A proline at the start of a helix is the landmark of this site on a MarR family DNA-binding transcriptional regulator from Burkholderiaceae. The binder, a 124-residue nanobody, gathers CDR1 and CDR2 around that ring, lays its framework against a neighbouring helix and strand, and extends CDR3 along the proline's helix to a nearby loop.

Target sequence: MSTKPTADNINDDLVGQVDQSELLDLLGYNVRRAYLVIQAHFDMQMEKLEVRQADFAVLSTLRRNPGINQKSLAEALAIAPPNLATLLDRLESAGLLARQRSTGDKRIQLVSLTPQGTKLHTQAVKAARKADEAAVHRLSSDERDQLRLLLSKIFQD

Starting nanobody: EVQLLESGGGEVQPGGSLRLSCAASGFTLGDDIMSWYRQAPGKQREWVSTIDSEGDIAYAESVKGRFTISRDNAKNTLYLQMSSLRAEDTAVYYCARREEDGEEISISEFGDVWGQGTLVTVKP

Computed backbone of the complex, before any changes:
Amino acid sequence: MSTKPTADNINDDLVGQVDQSELLDLLGYNVRRAYLVIQAHFDMQMEKLEVRQADFAVLSTLRRNPGINQKSLAEALAIAPPNLATLLDRLESAGLLARQRSTGDKRIQLVSLTPQGTKLHTQAVKAARKADEAAVHRLSSDERDQLRLLLSKIFQD
Amino acid sequence: EVQLLESGGGEVQPGGSLRLSCAASGFTLGDDIMSWYRQAPGKQREWVSTIDSEGDIAYAESVKGRFTISRDNAKNTLYLQMSSLRAEDTAVYYCARREEDGEEISISEFGDVWGQGTLVTVKP
Repeated sequence: MSTKPTADNINDDLVGQVDQSELLDLLGYNVRRAYLVIQAHFDMQMEKLEVRQADFAVLSTLRRNPGINQKSLAEALAIAPPNLATLLDRLESAGLLARQRSTGDKRIQLVSLTPQGTKLHTQAVKAARKADEAAVHRLSSDERDQLRLLLSKIFQD
Repeated sequence: EVQLLESGGGEVQPGGSLRLSCAASGFTLGDDIMSWYRQAPGKQREWVSTIDSEGDIAYAESVKGRFTISRDNAKNTLYLQMSSLRAEDTAVYYCARREEDGEEISISEFGDVWGQGTLVTVKP
């Protein structure tokens, strides 16, 4: 008993070999594809900690800049001030950071990690480094250093 | 066994004061990070104050200047002195321990041991 292929069957067989050469010639598309891999590894390693990328960026910046004012924090992270305020409220409610009014200008709020926030940051750094290593394991140390340099030339002023 | 027991809650008029206590057993309170949290009806639990093993203290902005966290290591007891109480301070107050050498915390899981809570009601 033989069956004849139909045009629909032939088209189904061809769909699995999509030519993406034009897209893959563009740097932007390659950056997007690489970012998706990196982000997937980050999300996997951070799942147990419940740390999102914006949370990690805030925790990391506070660890290195204790007492930074909220305006400077928003500027450094390129986060719109209302969005940063919402994120800081959530992290404060969790007990991970505290705000203190500046002695010079009481309208200025300074932000720093609590003991719990410092502890979470330490765990999150380990998870982030593990995620990064897993995502880029096919690159040599020299290639990773060069990639960081090249990417920074695109976005740094 | 490790336990925390809160007490000192009750009803108070606006502007009044209360002192909450948290008696610890089964561990040395002064060796760990100790915190107060509160949960108002229908709201998420929120952080109030923390004191660590080195005596470093932090407060949520909403209670700063009105609440004072302290501990008495001889009695193995944590305190929260509350003054200038407002209607928005009405909540169940919990104490929590975070072990200094504990392996893991997350944004939503702040303590490995919690008390059962004590109710504070600030009358309208």

All structures and outcomes here are computed predictions, plausible but untested by experiment. Residues are numbered sequentially along each chain, not by an antibody scheme. Each trial is made on, and compared with, the best design so far, called the reference.

## Trial 1: position 105

We begin in CDR3 with isoleucine 105 to histidine, replacing a side chain that rests against the target's Leu120. The result is a predicted loss. The variant cannot be placed reliably on the target; a polar ring may be a poor substitute for an aliphatic group here.

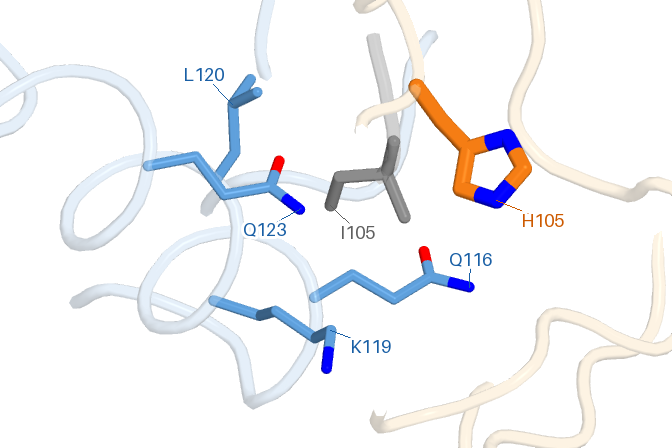
Isoleucine 105 to histidine, with the old side chain gray, the new one orange, and target residues Gln116, Lys119, Leu120 and Gln123 blue. Throughout, dashed lines are the polar contacts of just the one model drawn; the description keeps to bonds found in a majority of the models.

## Trial 2: position 102

Glycine 102 to glutamate alters a residue whose backbone hydrogen-bonds to the target's Lys119. A predicted loss follows, with no dependable binding geometry. Although an acid near a lysine looks attractive, the loop may need the backbone freedom of glycine.

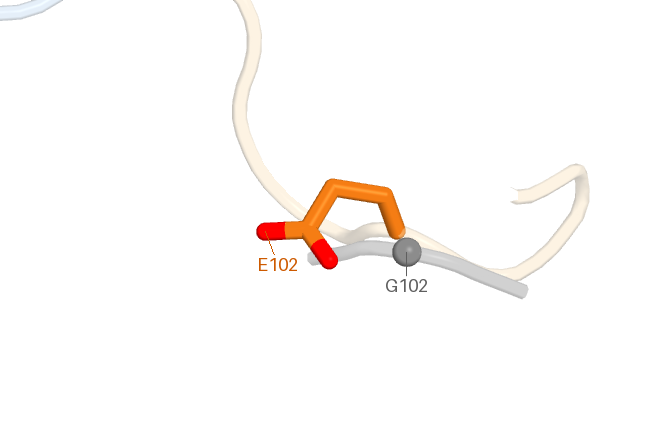
Glycine 102 to glutamate, with no target residue close enough to draw.

## Trial 3: position 104

Next is glutamate 104 to isoleucine, where the acid only grazes the target's Lys48 and Gln123. This is a predicted gain, and the variant becomes the reference. Ile104 lies against target residues Lys119, Leu120 and Gln123, so added nonpolar contact with the helix probably helps, at least in this version of the nanobody.

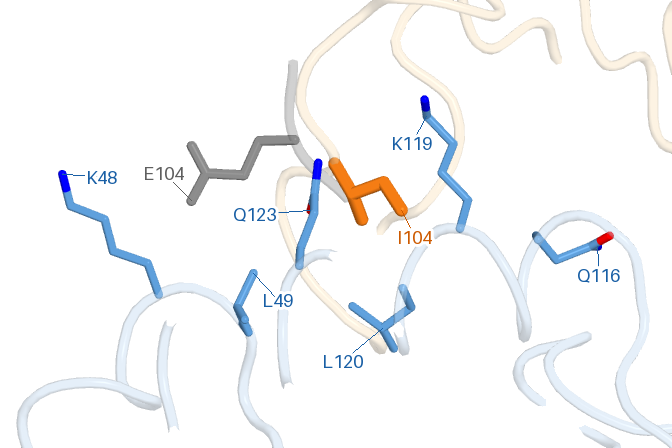
Glutamate 104 to isoleucine, with target residues including Lys48, Lys119, Leu120 and Gln123.

## Trial 4: positions 52 and 110

Aspartate 52 to valine in CDR2 comes with phenylalanine 110 to leucine in CDR3. The aspartate touches the target's landmark Pro115, and the phenylalanine its neighbour Gln116. Together they bring a large predicted loss. No trustworthy complex emerges, and the damage cannot be assigned to either substitution.

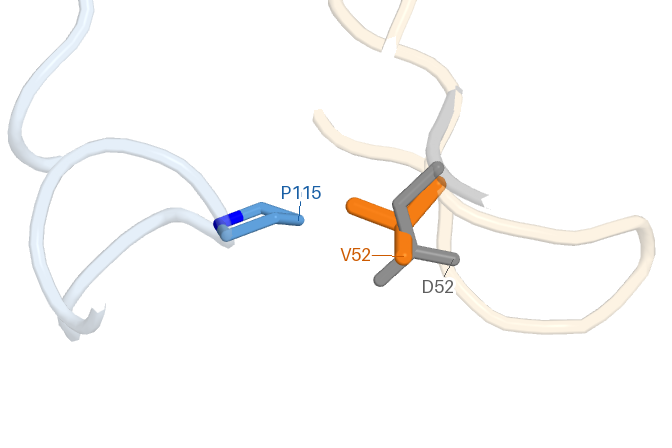
Aspartate 52 to valine near target Pro115, with the variant laid onto the reference pose.

## Trial 5: positions 56 and 98

This trial pairs aspartate 56 to threonine with arginine 98 to threonine. Asp56 in CDR2 just brushes the target's Pro115, while Arg98 in CDR3 has no lasting target contact. The pair yields a predicted gain, and both are carried forward. Thr56 now sits against Pro115, and Thr98 against the target's Lys119. Closer packing on the proline could help, as could removing a positive charge near the lysine, but their shares are unknown.

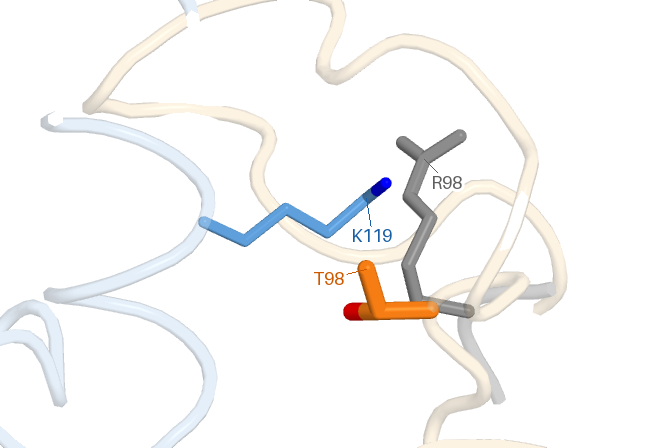
Arginine 98 to threonine beside target Lys119.

## Trial 6: positions 105 and 107

Isoleucine 105 to tyrosine is combined with isoleucine 107 to leucine. In the current reference, Ile105 only skims the target's Lys48 and Leu49. Ile107 makes a backbone-to-backbone hydrogen bond with Leu49 and nestles against target residues Glu50, Leu96 and Leu120. The predicted loss is large, leaving no credible docked arrangement. Either the bulky ring or the altered branching might unsettle CDR3.

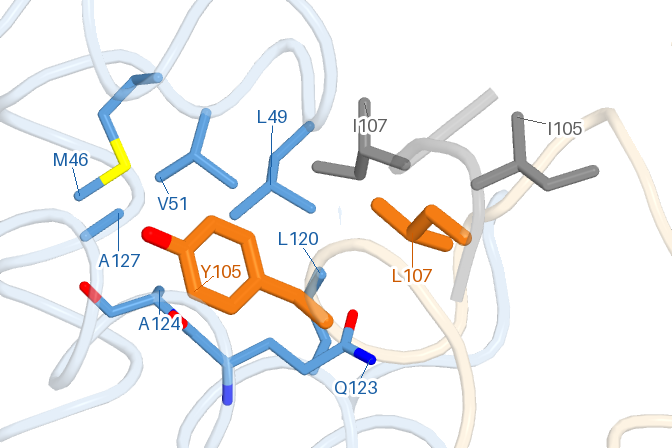
Isoleucine 105 to tyrosine and isoleucine 107 to leucine, overlaid on the reference pose near target Leu49, Val51, Leu120 and Gln123.

## Trial 7: position 102

Glycine 102 to tryptophan puts a large ring on the residue whose backbone bonds to the target's Lys119. It comes out as a predicted loss. The hydrogen bond survives, so the contacts do not explain the result. With glutamate also unfavourable, the likeliest reading is that the loop prefers no side chain here.

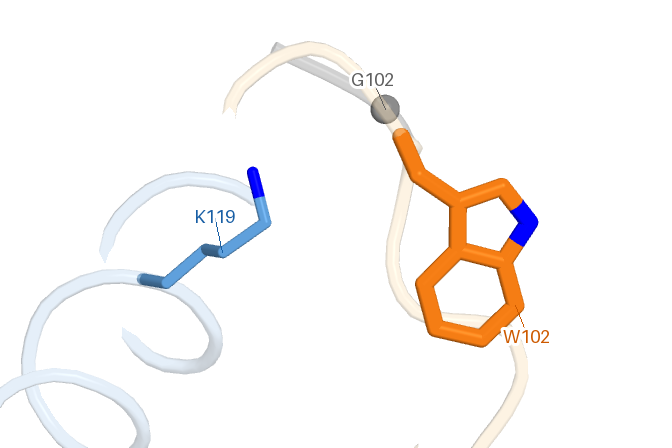
Glycine 102 to tryptophan beside target Lys119.

## Trial 8: positions 106 and 110

Serine 106 to glycine accompanies phenylalanine 110 to tryptophan. On the target, the serine contacts Leu49 and Glu50, and the phenylalanine Leu96 and Gln116. The combination gives a predicted loss. Gly106 keeps only glancing contacts and Trp110 retains just Gln116, although the binder's Ile107 adds a backbone hydrogen bond to Glu50. Reduced packing at either position could be responsible.

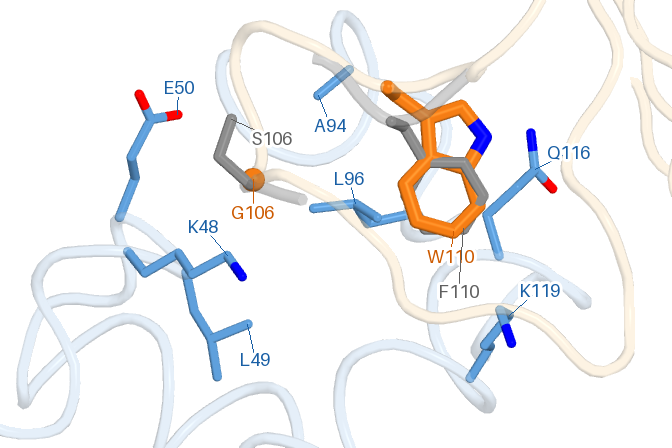
Serine 106 to glycine and phenylalanine 110 to tryptophan, with target residues including Leu49, Glu50, Leu96 and Gln116.

## Trial 9: position 104

Isoleucine 104 to glutamate restores the starting residue. The isoleucine lies along the target's Lys119, Leu120 and Gln123, with a backbone hydrogen bond to the last. The prediction is essentially unchanged, and the reference keeps Ile104. Glu104 touches only Gln123, but the binder's Ile105 now meets Lys119, which may compensate. The advantage seen in trial 3 seems to depend on the surrounding sequence.

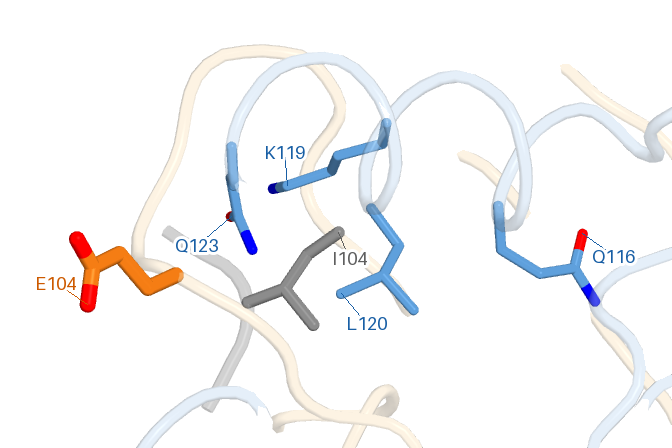
Isoleucine 104 to glutamate against target Gln116, Lys119, Leu120 and Gln123.

## Trial 10: position 106

Serine 106 to threonine adds one methyl group where the binder meets the target's Leu49 and Glu50. The outcome is a predicted loss. Threonine touches the same two residues, so the contacts offer no explanation; perhaps branching next to the backbone strains the loop.

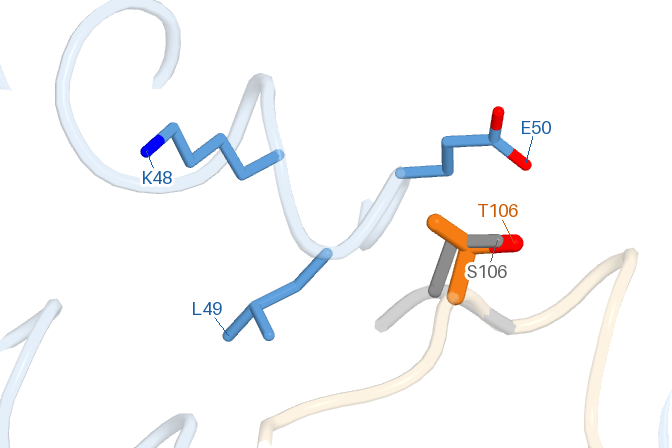
Serine 106 to threonine beside target Lys48, Leu49 and Glu50.

## Trial 11: positions 52 and 106

Aspartate 52 to tryptophan and serine 106 to methionine enlarge two side chains, the first touching the target's Pro115 and the second its Leu49 and Glu50. A large predicted loss results, and the nanobody's placement becomes uncertain. Crowding is plausible at either site.

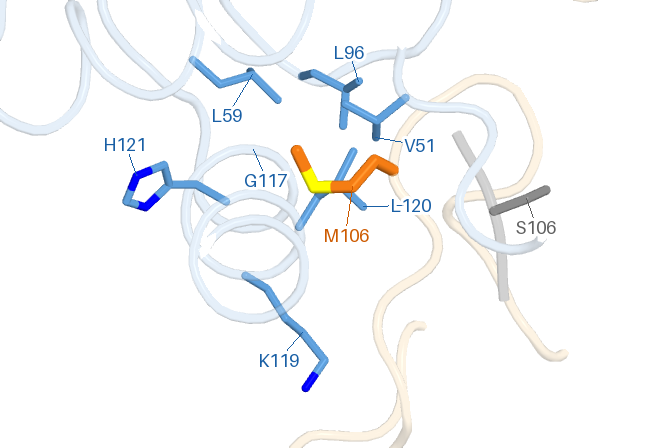
Serine 106 to methionine, superposed on the reference pose among target residues including Val51, Leu96 and Leu120.

## Trial 12: position 104

Isoleucine 104 to tryptophan swaps the aliphatic group on the target's Lys119, Leu120 and Gln123 for an aromatic one. Neither a gain nor a loss is predicted, so isoleucine stays. Trp104 hardly reaches Gln123, which again suggests that this reference can do without side-chain packing at 104.

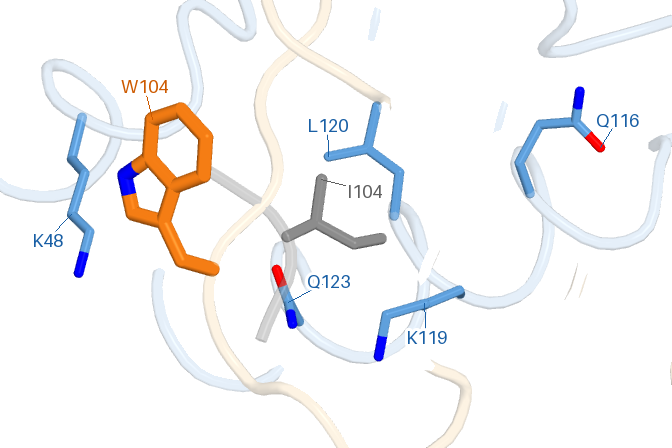
Isoleucine 104 to tryptophan, with target residues including Lys119, Leu120 and Gln123.

## Trial 13: position 107

Isoleucine 107 to serine shrinks a residue that pairs its backbone with the target's Leu49 and contacts Glu50, Leu96 and Leu120. This produces a predicted loss. Ser107 keeps the backbone pairing and hydrogen-bonds to the Glu50 backbone, but the packing is gone. The binder's Ser106 also loses contact with Leu49, and Ser108 its backbone bond to Glu50. The hydrophobic side chain probably anchors this whole stretch.

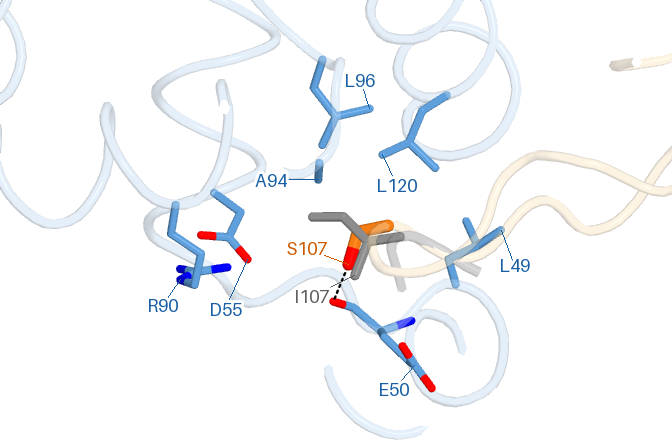
Isoleucine 107 to serine among target residues including Leu49, Glu50, Leu96 and Leu120.

## Trial 14: position 33

In CDR1, isoleucine 33 to valine trims one carbon from a side chain resting on the target's Pro115. That alone causes a large predicted loss. There is no reliable complex to inspect, but isoleucine's extra reach may be needed to seat the proline.

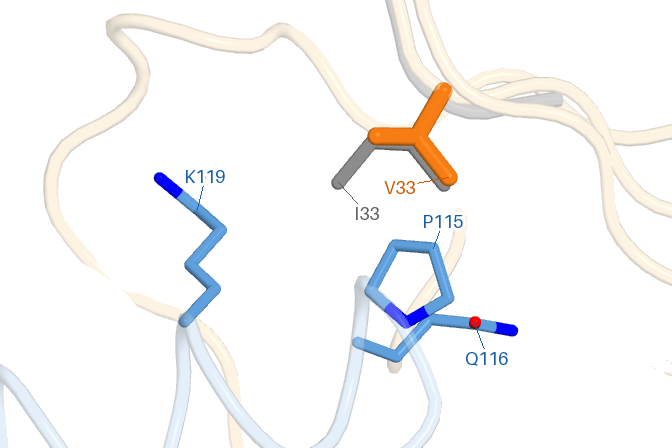
Isoleucine 33 to valine beside target Pro115, Gln116 and Lys119.

## Trial 15: positions 52 and 103

Aspartate 52 to lysine is tried with glutamate 103 to asparagine. Asp52 lies against the target's Pro115, while Glu103 makes only marginal contact with its Gln123. The variant suffers a large predicted loss and finds no convincing position on the target. All three trials that replace Asp52 fare this way, which casts suspicion on that change, though each carries a second substitution.

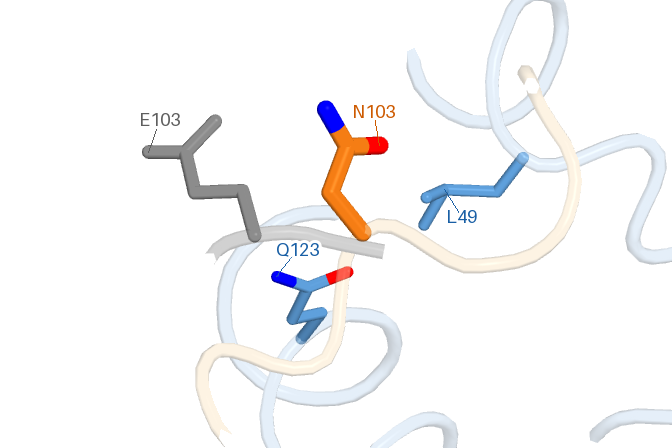
Glutamate 103 to asparagine near target Leu49 and Gln123, with the variant laid onto the reference pose.

## Trial 16: position 110

Phenylalanine 110 to valine removes a ring that contacts the target's Leu96 and Gln116. The substitution is a predicted gain and is kept. Val110 touches only Gln116, but contacts shift elsewhere: the binder's Tyr37, Glu103 and Ile104 gain packing against the target's Ala94, Gln123 and Gln116, respectively. Meanwhile Ile104 stops packing against Gln123, and the binder's Ser35 loses a hydrogen bond to Gln116. The smaller side chain may let the surfaces settle together differently. Leucine here was tried only alongside a change at 52, so its own effect is unknown.

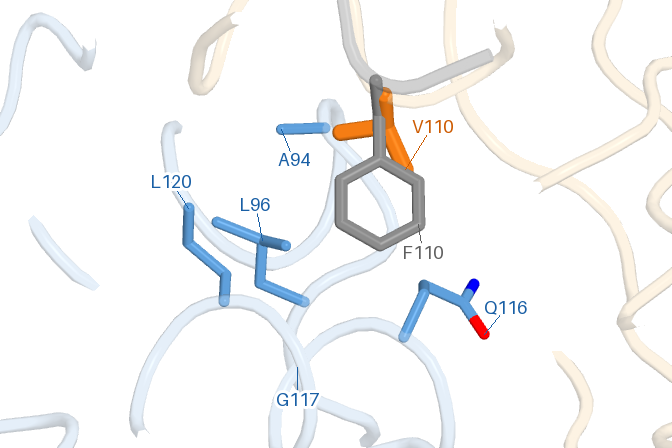
Phenylalanine 110 to valine among target residues including Ala94, Leu96, Gln116 and Leu120.

## What the target asks of a binder

The best design is that of trial 16, carrying aspartate 56 to threonine, arginine 98 to threonine, glutamate 104 to isoleucine and phenylalanine 110 to valine. Together they amount to a large predicted gain over the start, with a confidently modelled interface.

Final nanobody: EVQLLESGGGEVQPGGSLRLSCAASGFTLGDDIMSWYRQAPGKQREWVSTIDSEGTIAYAESVKGRFTISRDNAKNTLYLQMSSLRAEDTAVYYCARTEEDGEIISISEVGDVWGQGTLVTVKP

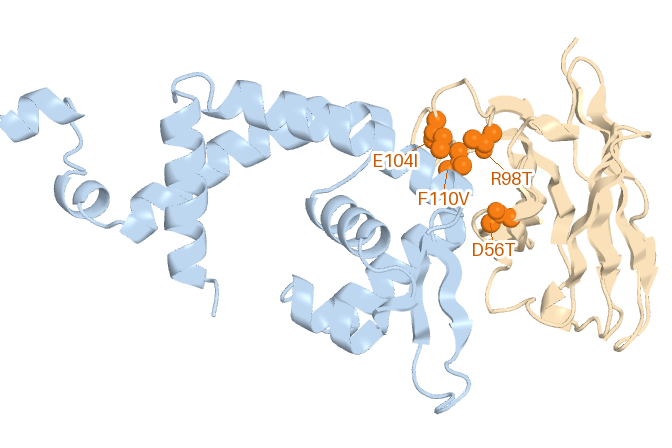
The whole final complex, with the target pale blue, the binder pale orange, and side chains that differ from the start as orange spheres.

Around the target's Pro115, the predictions favor isoleucine at binder position 33, where even valine is costly, and keeping Asp52, though that evidence comes only from paired substitutions. Threonines at 56 and 98 are favored as a pair, meeting the target's Pro115 and Lys119. The framework's Tyr37, Trp47, Glu61 and Lys64 contact the target between Glu92 and Arg101 in both starting and final models, but no trial tests them.

In CDR3, the predictions favor glycine at 102, where the backbone engages the target's Lys119, and isoleucine over histidine at 105. They also favor a small serine at 106 and a hydrophobic isoleucine at 107, both set against the target's Leu49 and Glu50. Position 104 is tolerant once the two threonines are present, while 110 does better with compact valine than with phenylalanine. The changes to avoid are added bulk at 102 or 106 and any trimming of the nonpolar side chains at 33 and 107.